# Nanobody substitutions against a Bacillota S24/S26 family peptidase

The target was an S24/S26 family peptidase from Bacillota.

Target sequence: MSKSTFEEVLAEKGTLIYTNVGDSMYPLIKPRDLLVIKRPELPLKRLDIPLYKRDSGQYVLHRILKVRKDDYLICGDNRVGTESGITDRHIIGVLTDIIRNGETISVYSTKNRIYAHLYCDFMPLKRVIFRIKQVFK

Starting nanobody, numbered sequentially along the chain: QLQLVESGGGLVQAGGSMRLSCAASGFDKGTIMGWHRQAPGKQRELVAKILRDYTEYDDSVKGRFTISRDNTKNTVYLQMNSLKVEDTAVYYCAATVFTEYGFYTYWGQGTQVTVSS

Computed backbone of the complex, before any changes:
Amino acid sequence: MSKSTFEEVLAEKGTLIYTNVGDSMYPLIKPRDLLVIKRPELPLKRLDIPLYKRDSGQYVLHRILKVRKDDYLICGDNRVGTESGITDRHIIGVLTDIIRNGETISVYSTKNRIYAHLYCDFMPLKRVIFRIKQVFK
Amino acid sequence: QLQLVESGGGLVQAGGSMRLSCAASGFDKGTIMGWHRQAPGKQRELVAKILRDYTEYDDSVKGRFTISRDNTKNTVYLQMNSLKVEDTAVYYCAATVFTEYGFYTYWGQGTQVTVSS
Repeated sequence: MSKSTFEEVLAEKGTLIYTNVGDSMYPLIKPRDLLVIKRPELPLKRLDIPLYKRDSGQYVLHRILKVRKDDYLICGDNRVGTESGITDRHIIGVLTDIIRNGETISVYSTKNRIYAHLYCDFMPLKRVIFRIKQVFK
Repeated sequence: QLQLVESGGGLVQAGGSMRLSCAASGFDKGTIMGWHRQAPGKQRELVAKILRDYTEYDDSVKGRFTISRDNTKNTVYLQMNSLKVEDTAVYYCAATVFTEYGFYTYWGQGTQVTVSS
């Protein structure tokens, strides 16, 4: 048995096939999806989806909402809470493609760019949607 | 308990075929299964891996080797056709489990494949 880090694989091979745990990037990432992570070209851009490592050692895959002077503002697609303090040194890779039912889907396709702007970038609307979901729980 | 048990190795003539099996228990459906090989004096290298519908092969074996998985038997197979002398190696079954803090690769004991000319 051996233990490896995601950054070691990306440094060695350039590409990582990853399977996500949880639902924080739903509906972009659905159960059973395979995720193609590639080496990042830093600095990242708004709406990019980094795989990053928190200071705690935890790997997280969420979306950049803003590129700020000293950090990135980040939020999961299925979340309303934002994360600050993530910088270039935390970035391990970037999601480029999703493999679903044998089909490769680019996260930068026109459909997914529109989704990102309308749903993820308009936080006031997203917060209203999430309040409605809480009521129906 | 996690277990990987390879079988099916042996001696085969060049141009022949052989099928390796790996009985894998205790691993869930999100585990990447694969085969690696190590020839004498060389580093262990990836041969093929499989996760659900996704397969990946080393360029040296594309078109000749096929990896497959039978989830009802918890078994991973490597069908090796058109074998060459340079395919001679110890073949290891591998299982890769992802966590929030990295990933772990579990290895079988290996099975010898020898291709004679």

Every structure and binding outcome described here was computed, and none was measured in an experiment.

## Design 1: F103->I

In the binder's CDR3, F103 made a backbone-to-backbone hydrogen bond with target S4 and lay against S4, F6 and V9. F103->I yielded a binder predicted to be tighter, and it became the parent.

Isoleucine kept the hydrogen bond and the S4 and F6 contacts but no longer reached V9, and binder F98 lost target T19. A smaller, branched hydrophobe may have fitted more easily beside the paired backbones, though the contacts alone did not explain the gain.

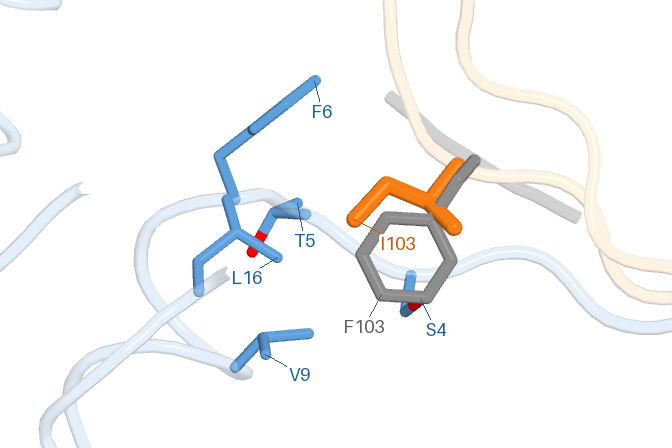
F103->I, with the old side chain in gray, the new one in orange, and target S4, T5, F6, V9 and L16 in blue. Throughout, dashed lines are the polar contacts of just the one model drawn; the discussion ignores those that don't recur across predictions.

## Design 2: L51->R/Y104->M

L51 in CDR2 rested on target L34, while Y104 in CDR3 lay against target M1 and K3. The modelled interaction lost a great deal of strength against the parent, and the pair was dropped.

The variant could not be placed reliably on the target. Burying a charge beside L34 or removing the aromatic ring could each have been responsible.

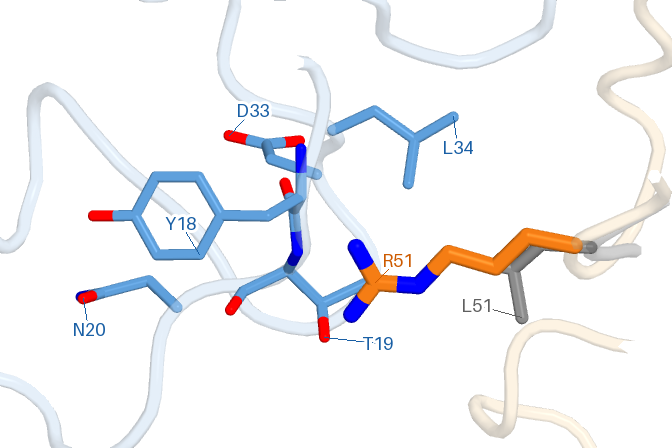
L51->R, with the variant laid onto the parent's pose, near target Y18, T19 and L34.

## Design 3: K29->D

K29 in CDR1 had no consistent contact with the target. Compared with the parent, K29->D was predicted to enhance affinity, and it was carried forward.

The aspartate formed a salt bridge with target R32. Reversing the charge probably turned an idle position into a partner for that arginine, which also had the binder's positive R52 nearby.

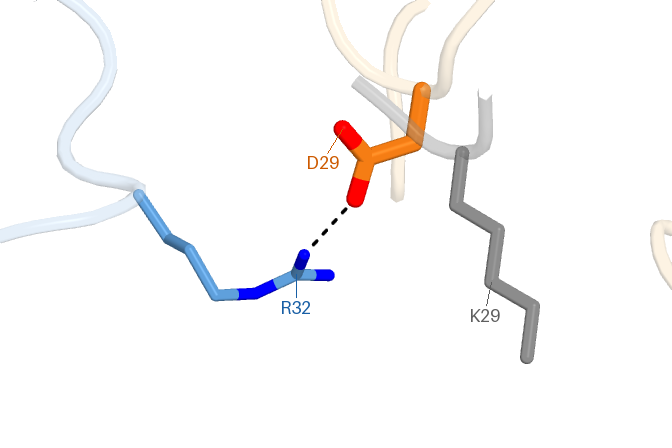
K29->D beside target R32.

## Design 4: Y101->N

The binder's Y101, in CDR3, lay over target G57 and Q58. The binder bearing Y101->N was expected to stick less well than the parent, which was retained.

Asparagine gave up both contacts and made a hydrogen bond from its backbone to target K3. Glycine leaves the target backbone exposed to a flat ring, and a short amide probably could not cover that surface.

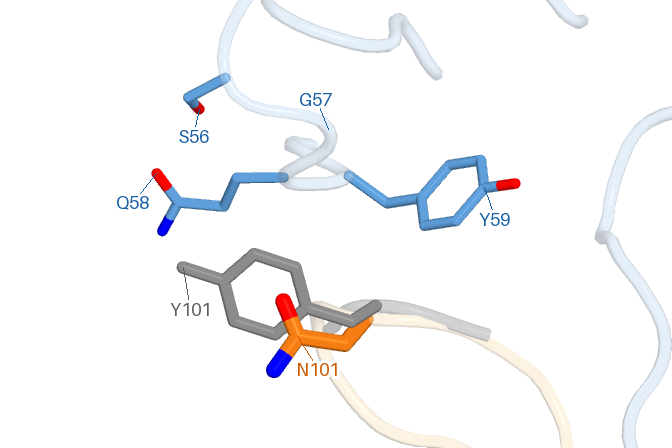
Y101->N with target S56, G57, Q58 and Y59.

## Design 5: R52->Y/F98->G

R52 in CDR2 leaned on target R32 despite their like charges and hydrogen-bonded to its backbone. F98 in CDR3 touched target F6, L16 and Y18. Predicted affinity went down with the two substitutions, and neither was kept.

Y52 contacted target R32 and L34 without the hydrogen bond, G98 made no lasting contact, and binder I103 gained packing against target S4. Stripping the ring from a hydrophobic patch was a plausible cost, but the two effects were not separated.

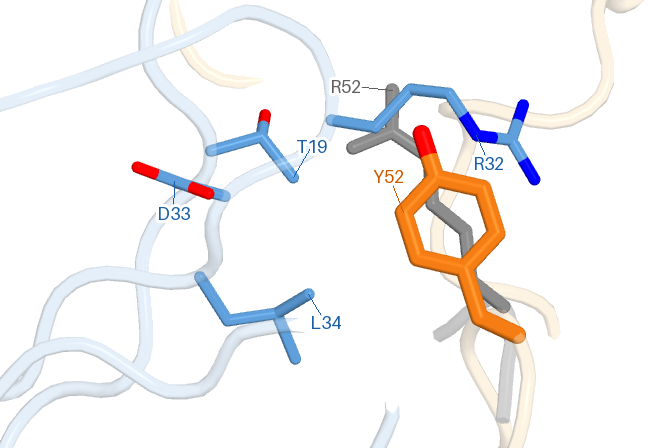
R52->Y with target T19, R32, D33 and L34.

## Design 6: D29->K/F98->P

Binder D29 held the salt bridge to target R32, and F98 covered target F6, L16 and Y18. Applied together, the substitutions yielded a far looser binder in the prediction, so the parent stood.

The salt bridge disappeared, P98 reached only F6 and Y18, and binder L51 lost target Y18. Design 3 had already favored aspartate over lysine at 29, and proline may have added to the cost by constraining the CDR3 backbone.

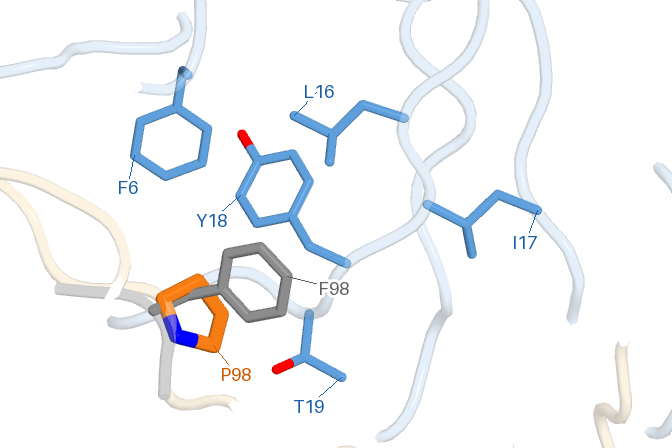
F98->P with target F6, L16 and Y18.

## Design 7: I32->E/G102->L

The binder's I32, in CDR1, grazed target I17, and its G102, in CDR3, brushed target S4, F6 and Y59. The computed interaction gained strength over the parent, and both substitutions were carried forward.

E32 still only grazed I17, while L102 made glancing contact with target K3, S4, T5 and Y59. These contacts did not explain the gain or assign it to either substitution. Replacing glycine may have steadied the loop.

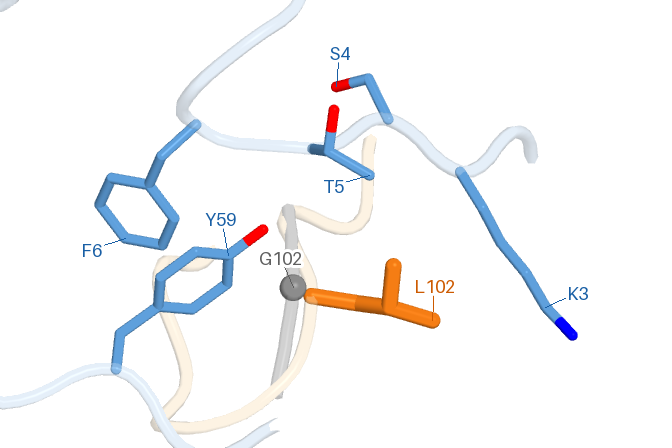
G102->L with target K3, S4, T5, F6 and Y59.

## Design 8: Y101->T

In the new parent, Y101 still covered target G57 and Q58. Y101->T was predicted to reduce affinity sharply and was set aside.

Threonine only skimmed target F6 and Y59. Binder E100 lost its hydrogen bond to target Q58, L51 lost target Y18, and I103 shifted from target T5 to V9 as L102 took up T5. Losing the ring seemed to unsettle the interface well beyond one position.

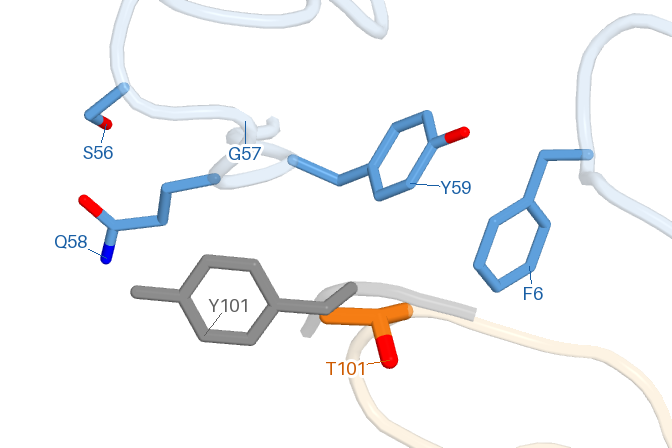
Y101->T with target F6, G57, Q58 and Y59.

## Design 9: I103->F/T105->G

In CDR3, I103 touched target T5 and F6, and the backbones of I103 and T105 paired with target S4 and S2, respectively. The binder bearing both substitutions was modelled as sticking far worse than the parent and was not kept.

Both backbone bonds survived, and F103 contacted target S4, F6, V9 and L16. However, the hydrogen bonds from binder E100 to target Q58 and from framework W107 to target S2 were lost. Design 1 had favored isoleucine at 103, and a flexible glycine at 105 may have loosened the paired strand further.

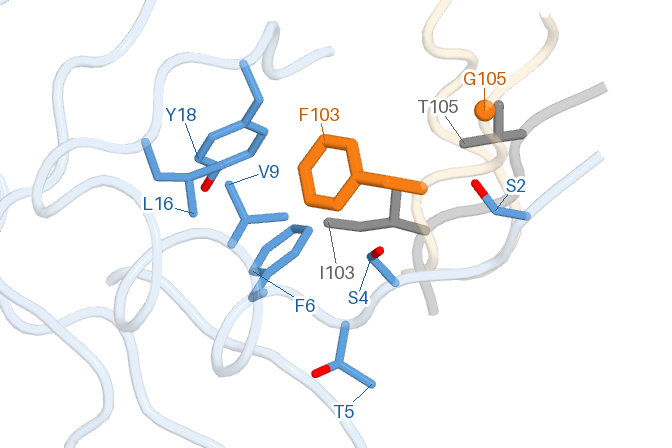
I103->F/T105->G with target S2, S4, F6, V9 and L16.

## Design 10: F98->M

Binder F98 now sat against target F6 and Y18. Predicted affinity fell with F98->M, and phenylalanine stayed.

Methionine touched the same two residues, but binder L51 lost target Y18 and R52 lost its hydrogen bond to target T19. Binder Y54 gained target I99, L102 gained target T5, and I103 moved from T5 to V9. A rigid ring probably suited the two target aromatics better than a flexible chain.

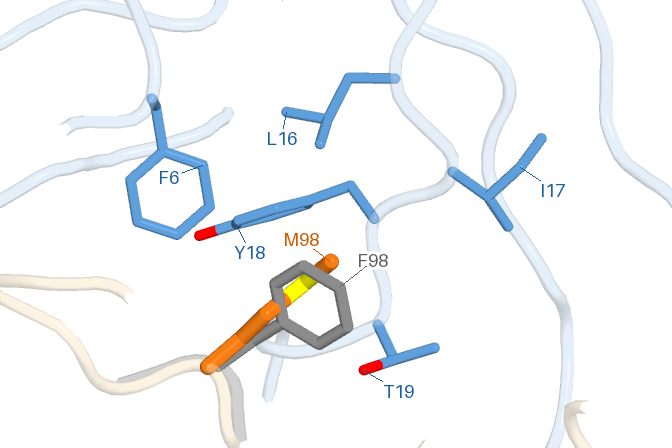
F98->M with target F6, Y18 and T19.

## Design 11: R52->D

Binder R52 hydrogen-bonded to target T19 and the backbone of target R32, while lying against that like-charged arginine. R52->D yielded a binder computed to be looser, leaving the parent unchanged.

D52 formed a salt bridge with R32, but both hydrogen bonds went, as did the bridge from binder D29. The new acid apparently took over an existing partner, so removing the repulsion brought no net benefit.

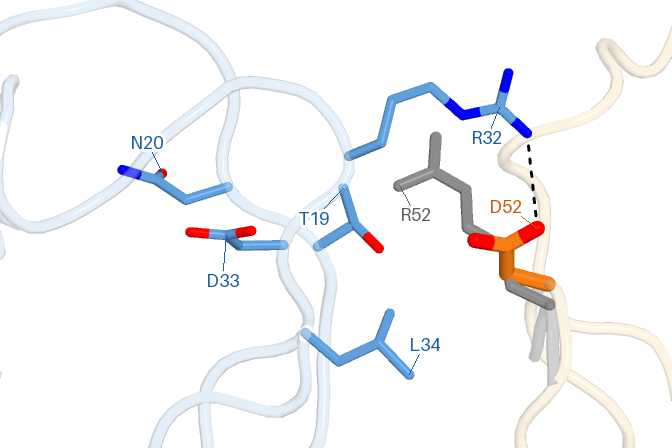
R52->D with target T19, R32 and D33.

## Design 12: G30->S

G30 in CDR1 made only marginal contact with target T19. The modelled interaction of the G30->S variant kept about the strength of the parent, and glycine was retained.

Serine touched T19 just as lightly, suggesting room for a side chain but little for a small one to engage.

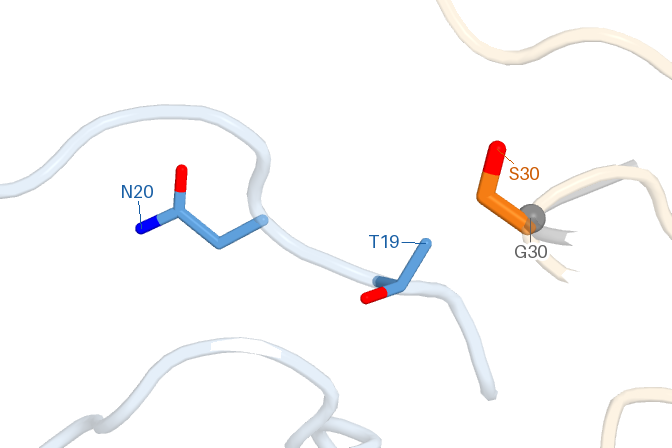
G30->S with target T19 and N20.

## Design 13: Y101->V

Valine replaced the binder's Y101 ring over target G57 and Q58. Compared with the parent, Y101->V was predicted to reduce affinity, and it was not adopted.

V101 only brushed target G57, Q58 and Y59. Hydrophobicity alone seemed insufficient, since valine, like asparagine and threonine, lacked the reach and broad face of tyrosine.

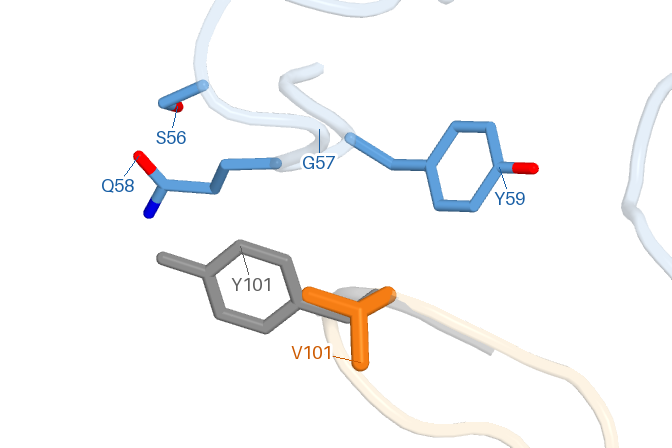
Y101->V with target S56, G57, Q58 and Y59.

## Design 14: G30->R

Arginine replaced binder G30, which scarcely reached target T19. The binder bearing G30->R was expected to stick about as well as the parent, which stayed in place.

R30 lay against target T19 and V21, and binder R52 gained contact with target L34. The cost of ordering a long, flexible side chain may have offset the added packing.

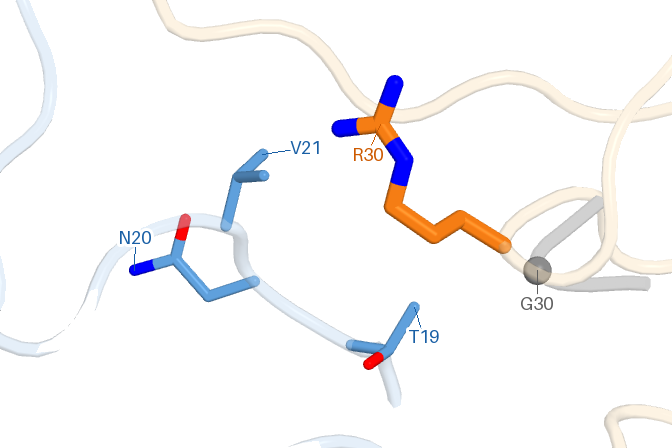
G30->R with target T19, N20 and V21.

## Design 15: D53->Y/I103->A

D53 in CDR2 hydrogen-bonded to the backbone of target G102, and binder I103 rested on target T5 and F6. Predicted affinity dropped steeply, and the pair was discarded.

Y53 traded the hydrogen bond for contact with target N101 and G102. A103 kept its backbone bond to target S4 but lost its packing, although binder L102 picked up T5. Either the missing polar bond or the undersized hydrophobe could have driven the loss.

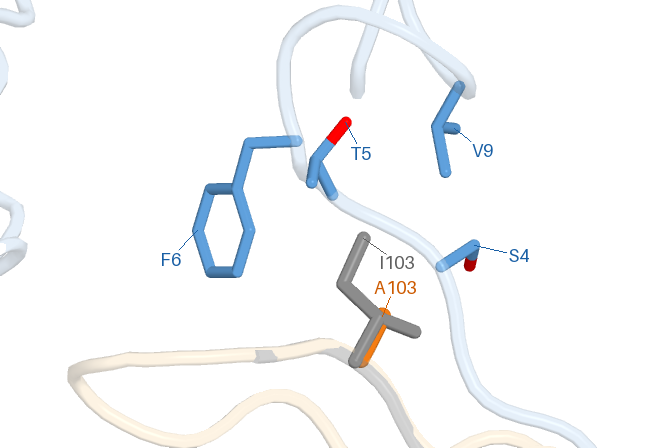
I103->A with target S4, T5, F6 and V9.

## Design 16: Y54->R

Y54 in CDR2 lay against target I17. Y54->R yielded a binder predicted to be far looser, and tyrosine was kept.

No dependable binding arrangement emerged, so new contacts could not be read. A charged group was probably a poor match for the nonpolar surface around I17.

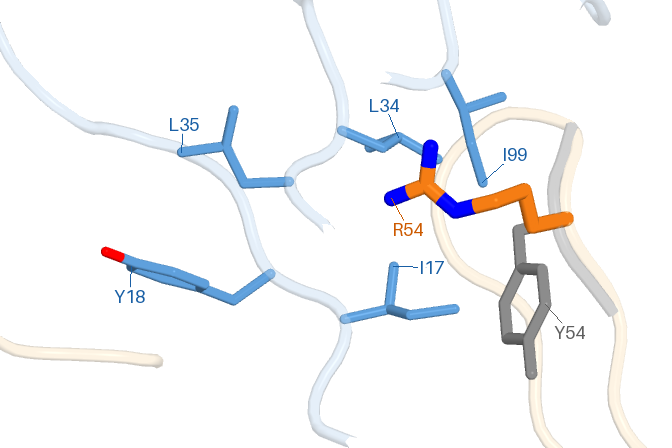
Y54->R, with the variant laid onto the parent's pose, near target I17, L34 and I99.

## Design 17: E32->K/Y101->R

Binder E32 lightly touched target I17, and Y101 covered target G57 and Q58. The computed interaction lost strength against the parent, and neither substitution was taken up.

K32 and R101 hydrogen-bonded to the backbones of target I17 and S56, respectively, and binder Y54 gained target I99. The loss of ring packing matched the other replacements at 101, though the charge reversal at 32 may also have mattered.

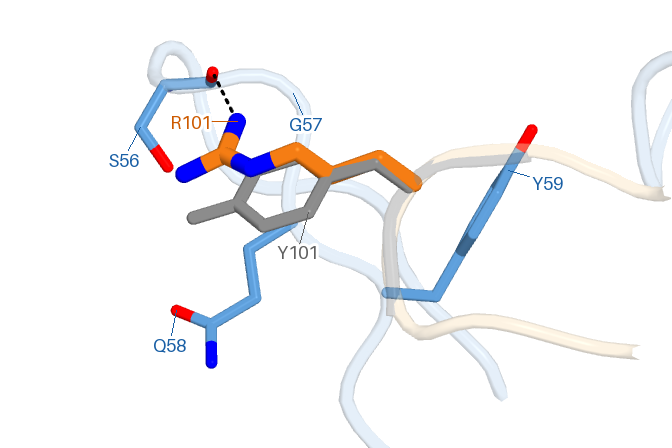
Y101->R with target S56, G57, Q58 and Y59.

## The overall best and what the target favored

Design 7 was the best overall. It carried K29->D/I32->E/G102->L/F103->I and was predicted to bind far better than the starting nanobody.

Final sequence: QLQLVESGGGLVQAGGSMRLSCAASGFDDGTEMGWHRQAPGKQRELVAKILRDYTEYDDSVKGRFTISRDNTKNTVYLQMNSLKVEDTAVYYCAATVFTEYLIYTYWGQGTQVTVSS

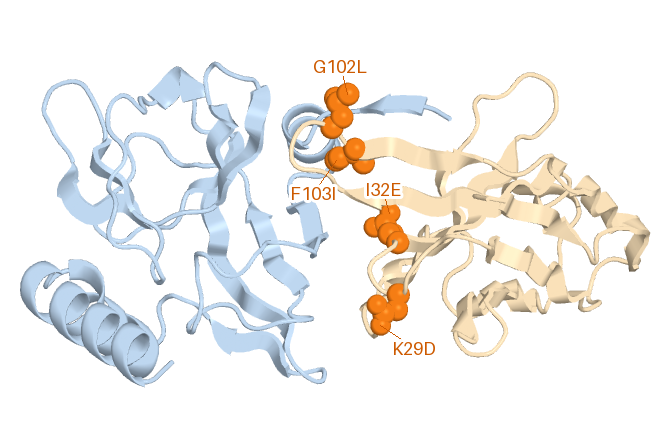
The whole final complex, with the target in pale blue, the binder in pale orange and the side chains that differ from the start as orange spheres.

In the predictions, CDR3 carried much of the interface, pairing the backbones of binder 100, 103 and 105 with target Y59, S4 and S2. The favored side chains were phenylalanine at 98 against target F6 and Y18, tyrosine at 101 over target G57 and Q58, and a medium, branched hydrophobe at 103 beside target F6. Binder E32 and L102 were favored as a pair, while position 30 tolerated serine or arginine without benefit.

Around target R32, the predictions favored an acid at binder 29 and a hydrogen-bonding arginine at 52. They also favored tyrosine at 54 against target I17. Support for binder L51, D53, Y104 and T105 was less direct, because each was changed only alongside another residue. The predictions argued against replacing the rings at 98 and 101, adding a second acid for R32 at 52, or placing arginine against the nonpolar surface beneath CDR2.